Nanobody substitutions against maleate cis-trans isomerase

This site on maleate cis-trans isomerase from Pseudomonadota mixes nonpolar helix surfaces with charges of both signs and loops with exposed backbone. A binder has to cover the nonpolar parts without crowding them or leaving buried polar groups unpaired. All structures and binding effects described here come from computation, and none has been measured.

Target sequence: MYGWRGRIGLLVPSINTVMETEFWRIAPEGVAISTARIAGGRHGTPDELRNMEKEACGAATRVANTEPDVVVYGCTSGSFFEGPEWSKKICQQISDIAKAPAITTAAAMAEALTRTGRRKVAVVTPYVEVTNERLRQFLRAYNIETTKLGTFDMLDMFDHAKIQPSEIYAKVKEVAASDCEAVFVACTQLRALEVLDALERDLGKPVYSAVQVSAWMAYQLMGVDPQIMNCGSLLASLSDGHKAPASRPQLKTA

Starting nanobody: QVQLQESGGGLVQAGGSLRLSCAASRSFLGLPYLNWYRQPPGMQRELVATIDFDGDTEYADSVKGRFTISRDRARNTVYLQMNSLKPEDTGVYYCNAKIIFFSIDREFDYWGQGTQVTVSS

The predicted pose of the binder on its target:
């Protein structure tokens, strides 16, 4: 609490009711979360996405006043919709404003899946079909095959938080029956963090969420161990004495 | 920012031992590799030893069996135990931590100032 070990600047869509809560649940002693809201619509239309980009830079300016060690752009669909180059662009813009490294949720997803060697991934989303197709294209740009996609097919992004953890659990089990190496639960408005640990135990496969991967990357950038063991194996792997499931880092040469 | 500080270098007779330490100003958390490099006189810097976040180690052939890399996460310190030292081991030893976040086009490459190791015959 209070940020004497590190500060996360969190940028969330104004309708988001999940990501900030889950980030505080992950936060260890001495880490603080400072949140700014990104004004935008509820449906991810082209006009809403255009406005969100502009509003994200404004939100970054406000959160910069807290001197964050890392800034997280916490809209999963907003970060993958226009592809990897857009995600990199917004990261650079936010980073320039905040004078700190910046990530998007989609960047963190790509980082986690690639770093753990996952080439075949099943996905669970709350999204409508056009958004789900953009997610497949984003993953394909990183040579990651979507083996199966299960959706709750909900247009209103506020309503994604109404999906119960038990429904997320069941949907993950359904898509995990495919030939996949891991399951990714998309959207920072889904209450997925709570069920990751149980899902991994019951399936014998890694299960990642949008909030989890964002935190995983943010804590690496800050250099702080959250010491959290019950929010899935990816976050647990940051702590000494825990083994990352199927971690395959590549040796860097000078 | 991570600042790295090496210590433990010095003059030693061939066949002797030294233990190098590298203290970090922040946690080594999430860094895929922590490294020791050396620069022999008049030569380019070369990789000596690597330890990953799981504790798995790798060594240059020239030091295998004689050098051991280890870390202490609680103290944010990485070590290089150097045994059976040879004059060919003479050089400046550098601690390094490097990570690439490809999804955001960011590279963090942290180097210490170096510590001199001199092995006399």
């Amino acid at each position: 609490m209070y940020g004497w070990r590190g500060r996360i600047g969190l940028l969330v869509p104004s309708i988001n009711t999940v990501m900030e809560t889950e980030f505080w649940r992950i936060a260890p002693e001495g880490v603080a979360i400072s949140t700014a809201r990104i004004a935008g619509g509820r449906h991810g239309t082209p006009d809403e996405l255009r406005n969100m980009e502009k509003e994200a830079c404004g939100a970054a300016t406000r959160v910069a006043n807290t001197e964050p060690d890392v800034v997280v752009y916490g809209c999963t669909s907003g970060s993958f919709f226009e592809g990897p180059e857009w995600s990199k662009k917004i990261c650079q813009q936010i980073s320039d404003i905040a004078k700190a490294p910046a990530i998007t949720t989609a960047a963190a997803m790509a980082e986690a899946l690639t770093r753990t060697g996952r080439r075949k991934v099943a996905v669970v989303t709350p999204y409508v079909e056009v958004t789900n197709e953009r997610l497949r294209q984003f993953l394909r740009a990183y040579n990651i095959e979507t083996t199966k996609l299960g959706t709750f097919d909900m247009l209103d992004m506020f309503d994604h938080a109404k999906i119960q953890p038990s429904e997320i659990y069941a949907k993950v089990k359904e898509v995990a029956a495919s030939d996949c190496e891991a399951v990714f639960v998309a959207c920072t408005q889904l209450r997925a963090l709570e069920v990751l640990d149980a899902l991994e135990r019951d399936l014998g496969k890694p299960v990642y969420s949008a909030v989890q991967v964002s935190a995983w990357m943010a804590y690496q950038l800050m250099g702080v161990d959250p010491q959290i063991m019950n929010c899935g194996s990816l976050l647990a792997s940051l702590s000494d004495g825990h083994k990352a499931p199927a971690s395959r880092p590549q040796l860097k040469t000078a | 920012q991570v600042q790295l500080q090496e210590s433990g270098g010095g003059l030693v007779q061939a066949g002797g031992s030294l233990r190098l330490s590298c203290a970090a100003s922040r946690s080594f958390l999430g860094l895929p590799y922590l490294n020791w490099y050396r620069q022999p006189p008049g030569m380019q810097r070369e990789l000596v030893a690597t330890i990953d976040f799981d504790g798995d180690t790798e060594y240059a052939d020239s030091v295998k069996g004689r050098f051991t890399i280890s870390r202490d996460r609680a103290r944010n310190t990485v070590y290089l135990q150097m045994n059976s030292l040879k004059p060919e081991d003479t050089g400046v030893y550098y601690c390094n931590a490097k990570i690439i976040f490809f999804s955001i086009d960011r590279e963090f490459d942290y180097w210490g100032q170096g510590t001199q190791v001199t092995v006399s015959s």

Numbering is sequential along each chain, not by an antibody scheme. Substituted residues are the nanobody's, and the residues they contact are the target's. Each mutant is made from, and compared with, the current lead, initially the starting nanobody.

Mutant 1 combines Gly30 to Ser in CDR1 with Phe101 to Val and Ser103 to Ala in CDR3. Gly30 grazes Gln220 and Leu238, Phe101 lies against Glu111, Met217, Gln220 and Leu221, and Ser103 hydrogen-bonds to Ala107 and Glu111. Predicted binding is stronger, and this becomes the current lead. The nanobody resettles: Ser30 grazes Leu238, Val101 keeps Glu111 and Met217, and Ala103 nestles among Ala107, Ala110, Glu111 and Tyr142, its backbone bonding to the last two. Smaller side chains may seat CDR3 better, though no substitution can be credited individually.

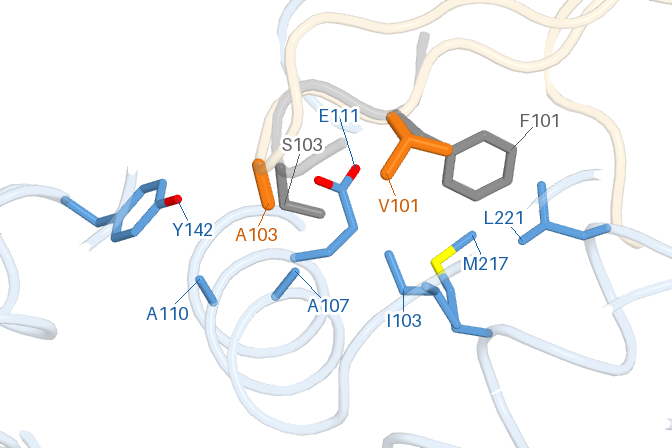
Ser103 to Ala and Phe101 to Val near target Glu111, Tyr142 and Met217, with old side chains gray, new ones orange and target residues blue. Throughout, dashed lines are the polar contacts of just the one model drawn; the text follows the consensus of the predictions, so the two can differ.

Mutant 2 changes Phe102 to Glu, where the backbone hydrogen-bonds to Glu111. Predicted binding is about the same, so the lead stands. In a shifted orientation, Glu102 keeps that bond and adds one to Ser247. The backbone probably matters more here than the side chain.

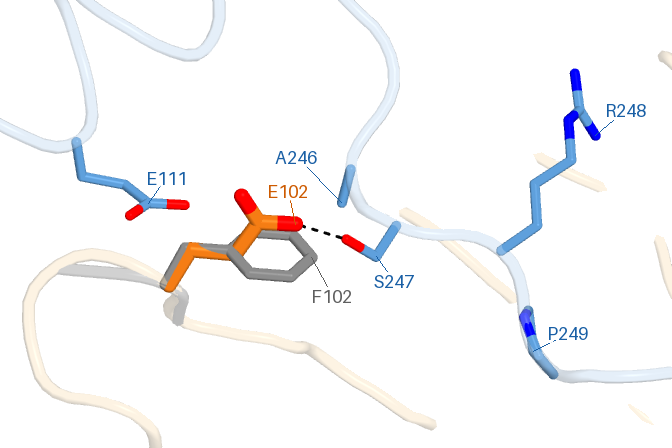
Phe102 to Glu, with target Glu111 and Ser247.

Mutant 3 changes Pro32 to Asp in CDR1, where the proline has no lasting target contact. The result is stronger predicted binding and a new lead. Asp32 forms salt bridges with Arg115 and Lys243 and touches Ala246, while the nanobody moves and its Ile100 backbone bonds to Arg115. Placing a carboxylate between positive side chains is the likely benefit.

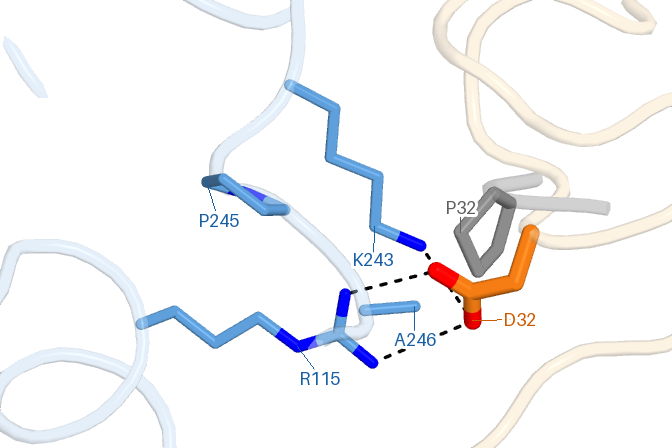
Pro32 to Asp, with target Arg115, Lys243 and Ala246.

Mutant 4 pairs Arg26 to Tyr with Tyr110 to Lys. Arg26, in CDR1, makes a salt bridge with Asp69, bonds to the Arg5 and Met222 backbones, and touches Gly223 and Val224. Tyr110, in CDR3, bonds to the Leu221 backbone. Predicted binding hardly moves, and the lead is kept. Tyr26 retains only Gly223, and Lys110 brushes Leu221 and Met222. The lost polar bonds may be worth little in competition with water.

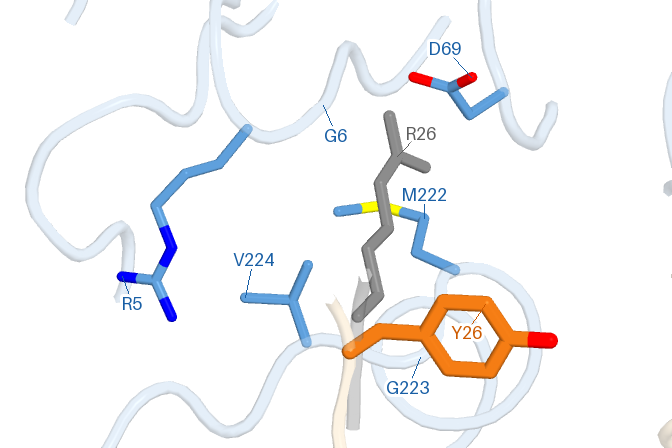
Arg26 to Tyr, with target Arg5, Asp69 and Gly223.

Mutant 5 changes Ile104 to Tyr in CDR3, where the isoleucine rests against Lys88, Cys91 and Ile103. Predicted binding is far weaker, and the mutant is dropped. Tyr104 keeps those neighbours, reaches Ala107 and hydrogen-bonds to Thr104, but the nanobody's Val101 loses Met217. Despite its extra contacts, the ring may be too bulky for the loop to sit properly.

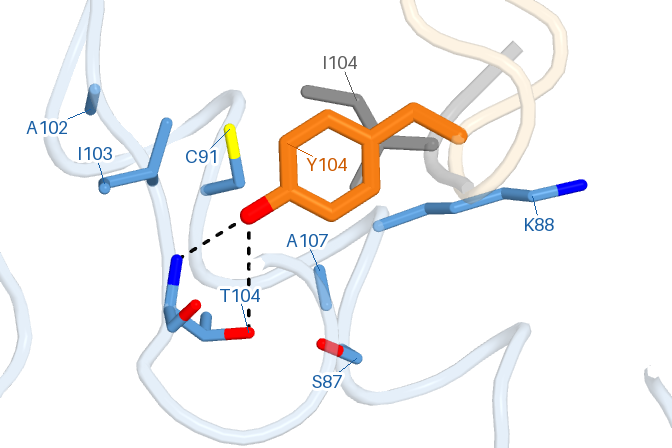
Ile104 to Tyr, with target Lys88, Cys91, Ile103 and Thr104.

Mutant 6 combines Phe53 to Glu in CDR2 with Ile99 to Tyr and Arg106 to Tyr in CDR3. Phe53 covers Gly241, His242 and Lys243, Ile99 touches Gln220 and Leu221, and Arg106 bonds to Gln92. With predicted binding essentially level, the lead stays. Glu53 only skims His242, Tyr99 keeps Leu221, and Tyr106 meets Cys91 and Gln92 while bonding to Ser95 and the Ala102 backbone. The nanobody shifts and its Asp32 loses Arg115, so gains and losses may cancel.

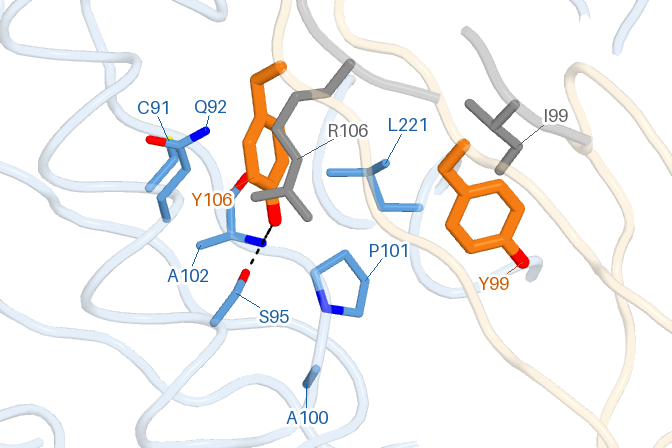
Arg106 to Tyr and Ile99 to Tyr, with target Gln92, Ser95 and Leu221.

Mutant 7 changes Phe53 to Ser, removing the ring that covers Gly241 through Lys243. There is no real change in predicted binding, and the substitution is not retained. Ser53 touches His242 and bonds to the His242 and Ala244 backbones. This target loop apparently accepts polar contacts in place of the ring.

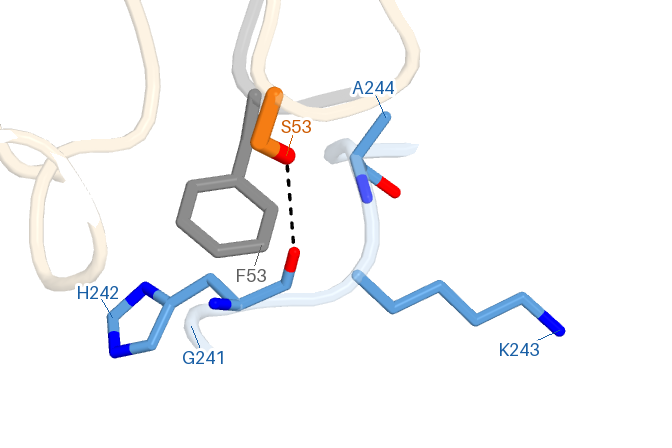
Phe53 to Ser, with target Gly241 through Ala244.

Mutant 8 pairs Arg26 to Leu with Asp32 to Pro. Arg26 holds Asp69 and the Arg5 and Met222 backbones, and Asp32 bridges Arg115 and Lys243. Predicted binding weakens, so neither is kept. Leu26 touches only Gly223 and Val224, and Pro32 just reaches Ala246. Undoing the substitution of mutant 3 probably explains the loss, though leucine may contribute.

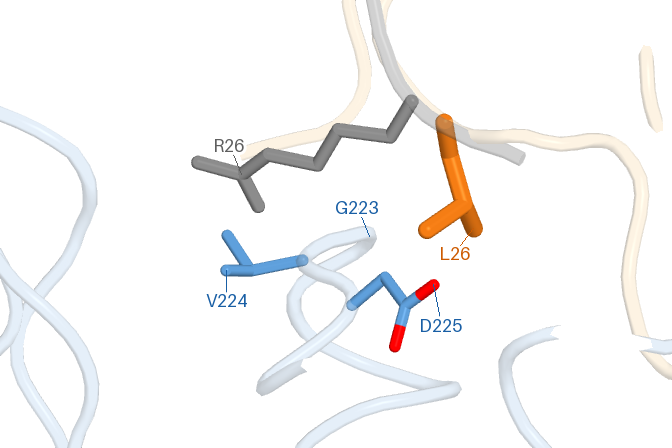
Arg26 to Leu, with the old binder overlaid on the new pose, beside target Gly223, Val224 and Asp225.

Mutant 9 changes Arg26 to Lys, keeping a positive charge where arginine pairs with Asp69. Predicted binding is much as before, and so the lead is unchanged. Lys26 touches only Gly223, with no salt bridge or hydrogen bonds. As in mutant 4, the arginine's network seems dispensable.

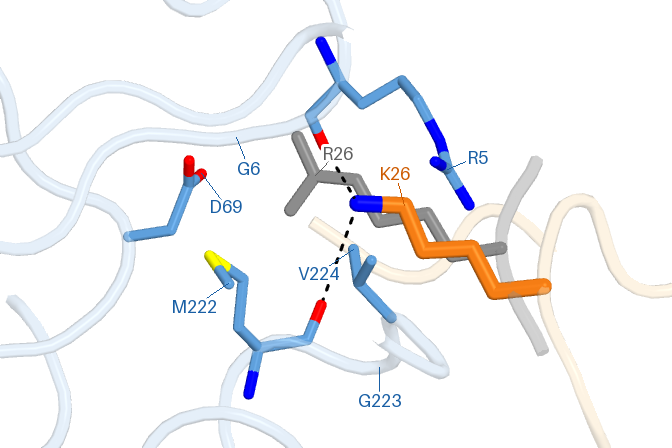
Arg26 to Lys, with target Arg5, Asp69 and Gly223.

Mutant 10 changes Ala103 to Met, in the niche formed by Ala107, Ala110, Glu111 and Tyr142. It gives weaker predicted binding and is set aside. Met103 also reaches Thr114, but the backbone bond to Tyr142 disappears and the nanobody is displaced. The longer side chain probably props the loop away from the surface.

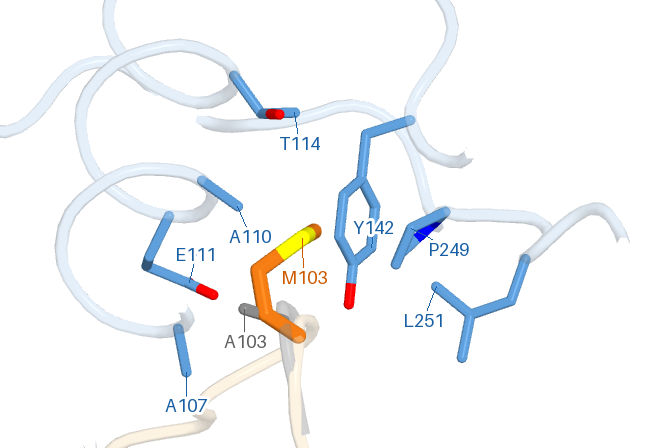
Ala103 to Met, with target Ala107, Ala110, Glu111, Thr114 and Tyr142.

Mutant 11 pairs Asp32 to Leu with Tyr33 to Phe. Asp32 bridges Arg115 and Lys243, while Tyr33 skims Ala246. Predicted binding holds roughly steady, leaving the lead in place. Leu32 finds no stable partner, Phe33 rests on Pro249, and the nanobody's Leu29 gains Gln220, Gly223 and Asp225. This new packing may offset the lost salt bridges, which are evidently not essential in every context.

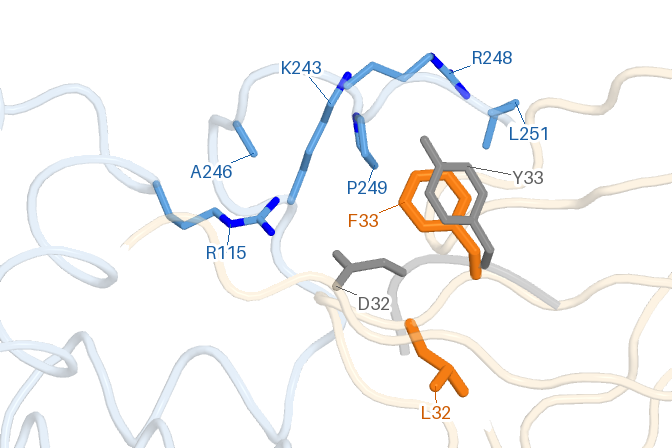
Tyr33 to Phe and Asp32 to Leu, with target Arg115, Lys243 and Pro249.

Mutant 12 pairs Arg26 to Glu with Asp105 to Gln in CDR3. Arg26 is paired with Asp69 and bonded to the Arg5 and Met222 backbones, and Asp105 makes only glancing contact with Lys88. Predicted binding strengthens, making this the current lead. Glu26 forms a salt bridge with Arg5 and keeps Gly223 and Val224, while Gln105 hydrogen-bonds to Lys88. The nanobody's Gln1 also gains a backbone bond with Arg5. Reversing the charge may let the N-terminus settle, but the two substitutions are not separated.

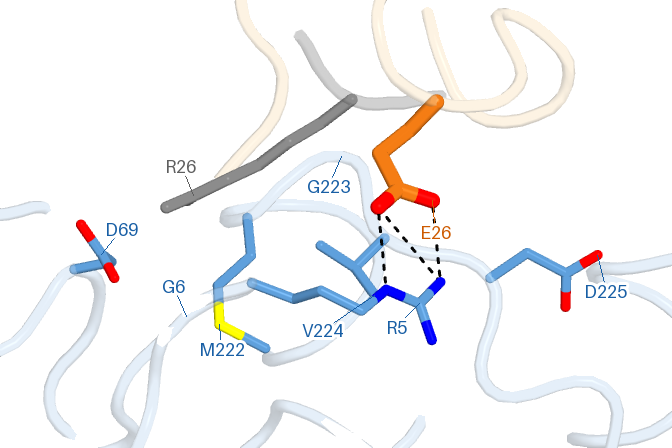
Arg26 to Glu, with target Arg5, Asp69, Gly223 and Val224.

Mutant 13 combines Glu26 to Arg, Phe53 to Ser and Arg106 to Gln. The outgoing residues contact Arg5, Gly241 and Gln92, respectively. Weaker predicted binding follows, and the lead is retained. Arg26 has no persistent contact, Ser53 brushes Pro245, and Gln106 still bonds to Gln92. The nanobody's Gln1 and Val2 lose their backbone bonds to Arg5 and Met222. Since Ser53 was tolerated earlier, losing Glu26 is the likeliest cause.

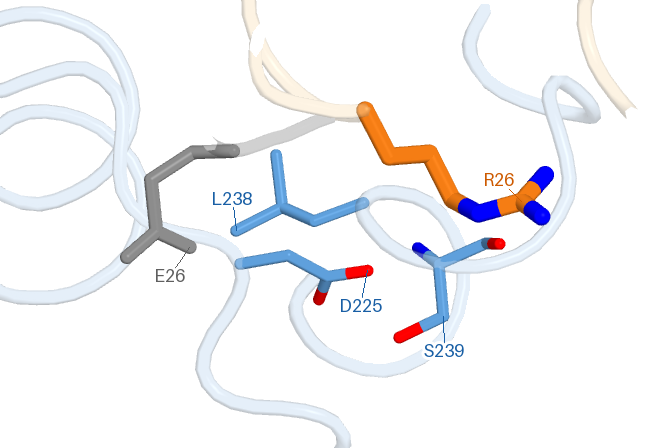
Glu26 to Arg, with the old binder overlaid on the new pose, beside target Asp225, Leu238 and Ser239.

Mutant 14 combines Tyr33 to His, Phe53 to Ile and Arg106 to His. Tyr33 grazes Arg248, Phe53 lies on Gly241, and Arg106 bonds to Gln92. Predicted binding is weaker, so these are not carried forward. None of the replacements keeps a consistent hold on the target. Several small losses at the rim may add up.

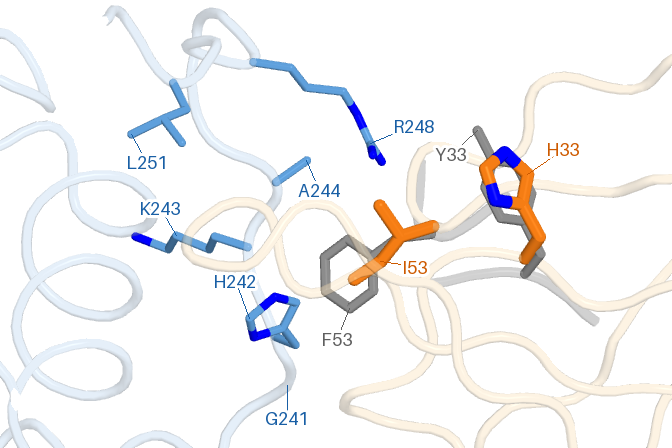
Phe53 to Ile and Tyr33 to His, with target Gly241 and Arg248.

Mutant 15 combines Leu29 to Thr, Asp32 to Tyr and Ala103 to Gln. Leu29 touches Gly241, Asp32 bridges Arg115 and Lys243, and Ala103 fills its niche beside Tyr142. Predicted binding is much weaker, and the mutant is discarded. Thr29 and Tyr32 both hydrogen-bond to Gln220, but the salt bridges are gone. Gln103 bonds to Thr114 and, like methionine, gives up the backbone bond to Tyr142. Crowding there and the lost charge pairing plausibly both contribute.

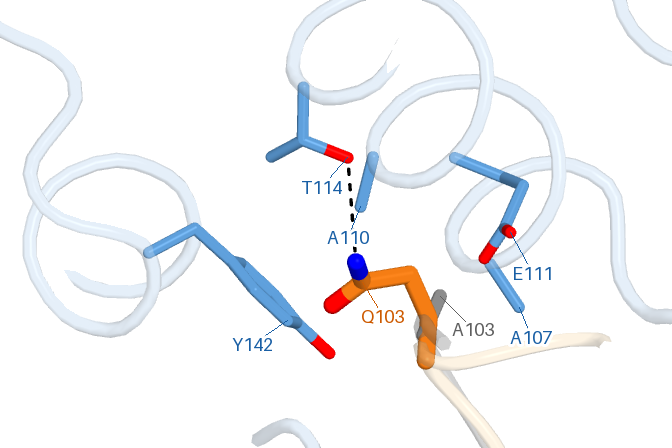
Ala103 to Gln, with target Ala110, Glu111, Thr114 and Tyr142.

The best design is mutant 12, carrying Arg26 to Glu, Gly30 to Ser, Pro32 to Asp, Phe101 to Val, Ser103 to Ala and Asp105 to Gln. Its predicted binding is far stronger than the starting nanobody's, and its interface is modelled with confidence.

Final nanobody: QVQLQESGGGLVQAGGSLRLSCAASESFLSLDYLNWYRQPPGMQRELVATIDFDGDTEYADSVKGRFTISRDRARNTVYLQMNSLKPEDTGVYYCNAKIIVFAIQREFDYWGQGTQVTVSS

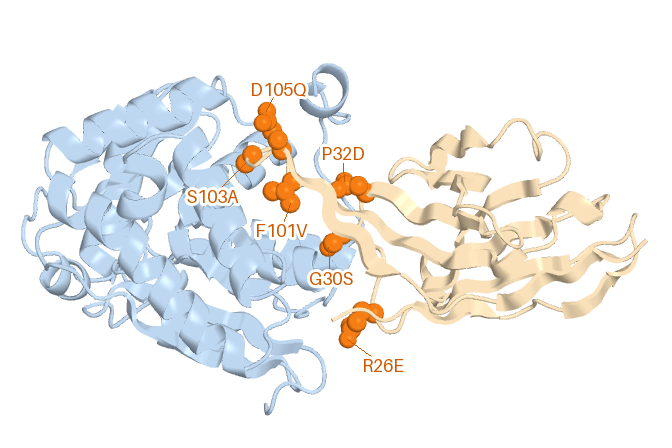
The final complex, with the target pale blue, the nanobody pale orange and side chains that differ from the start as orange spheres.

The predictions favor a compact, largely nonpolar CDR3 against the target's helices. Nanobody position 103 suits alanine, with its backbone bonded to target Glu111 and Tyr142, and position 104 suits isoleucine against target Cys91 and Ile103. The nanobody's Val101 covers target Met217, and its Ile99 and Phe108 cover target Leu221.

Around this core, the predictions favor acidic CDR1 residues: Asp32 facing target Arg115 and Lys243 and, less certainly, Glu26 facing target Arg5, accompanied by Gln105 in CDR3 at target Lys88. Nanobody positions 53 and 102 tolerate polar replacements. The changes to avoid are larger side chains at 103, tyrosine at 104, proline at 32 and shedding several rim contacts at once.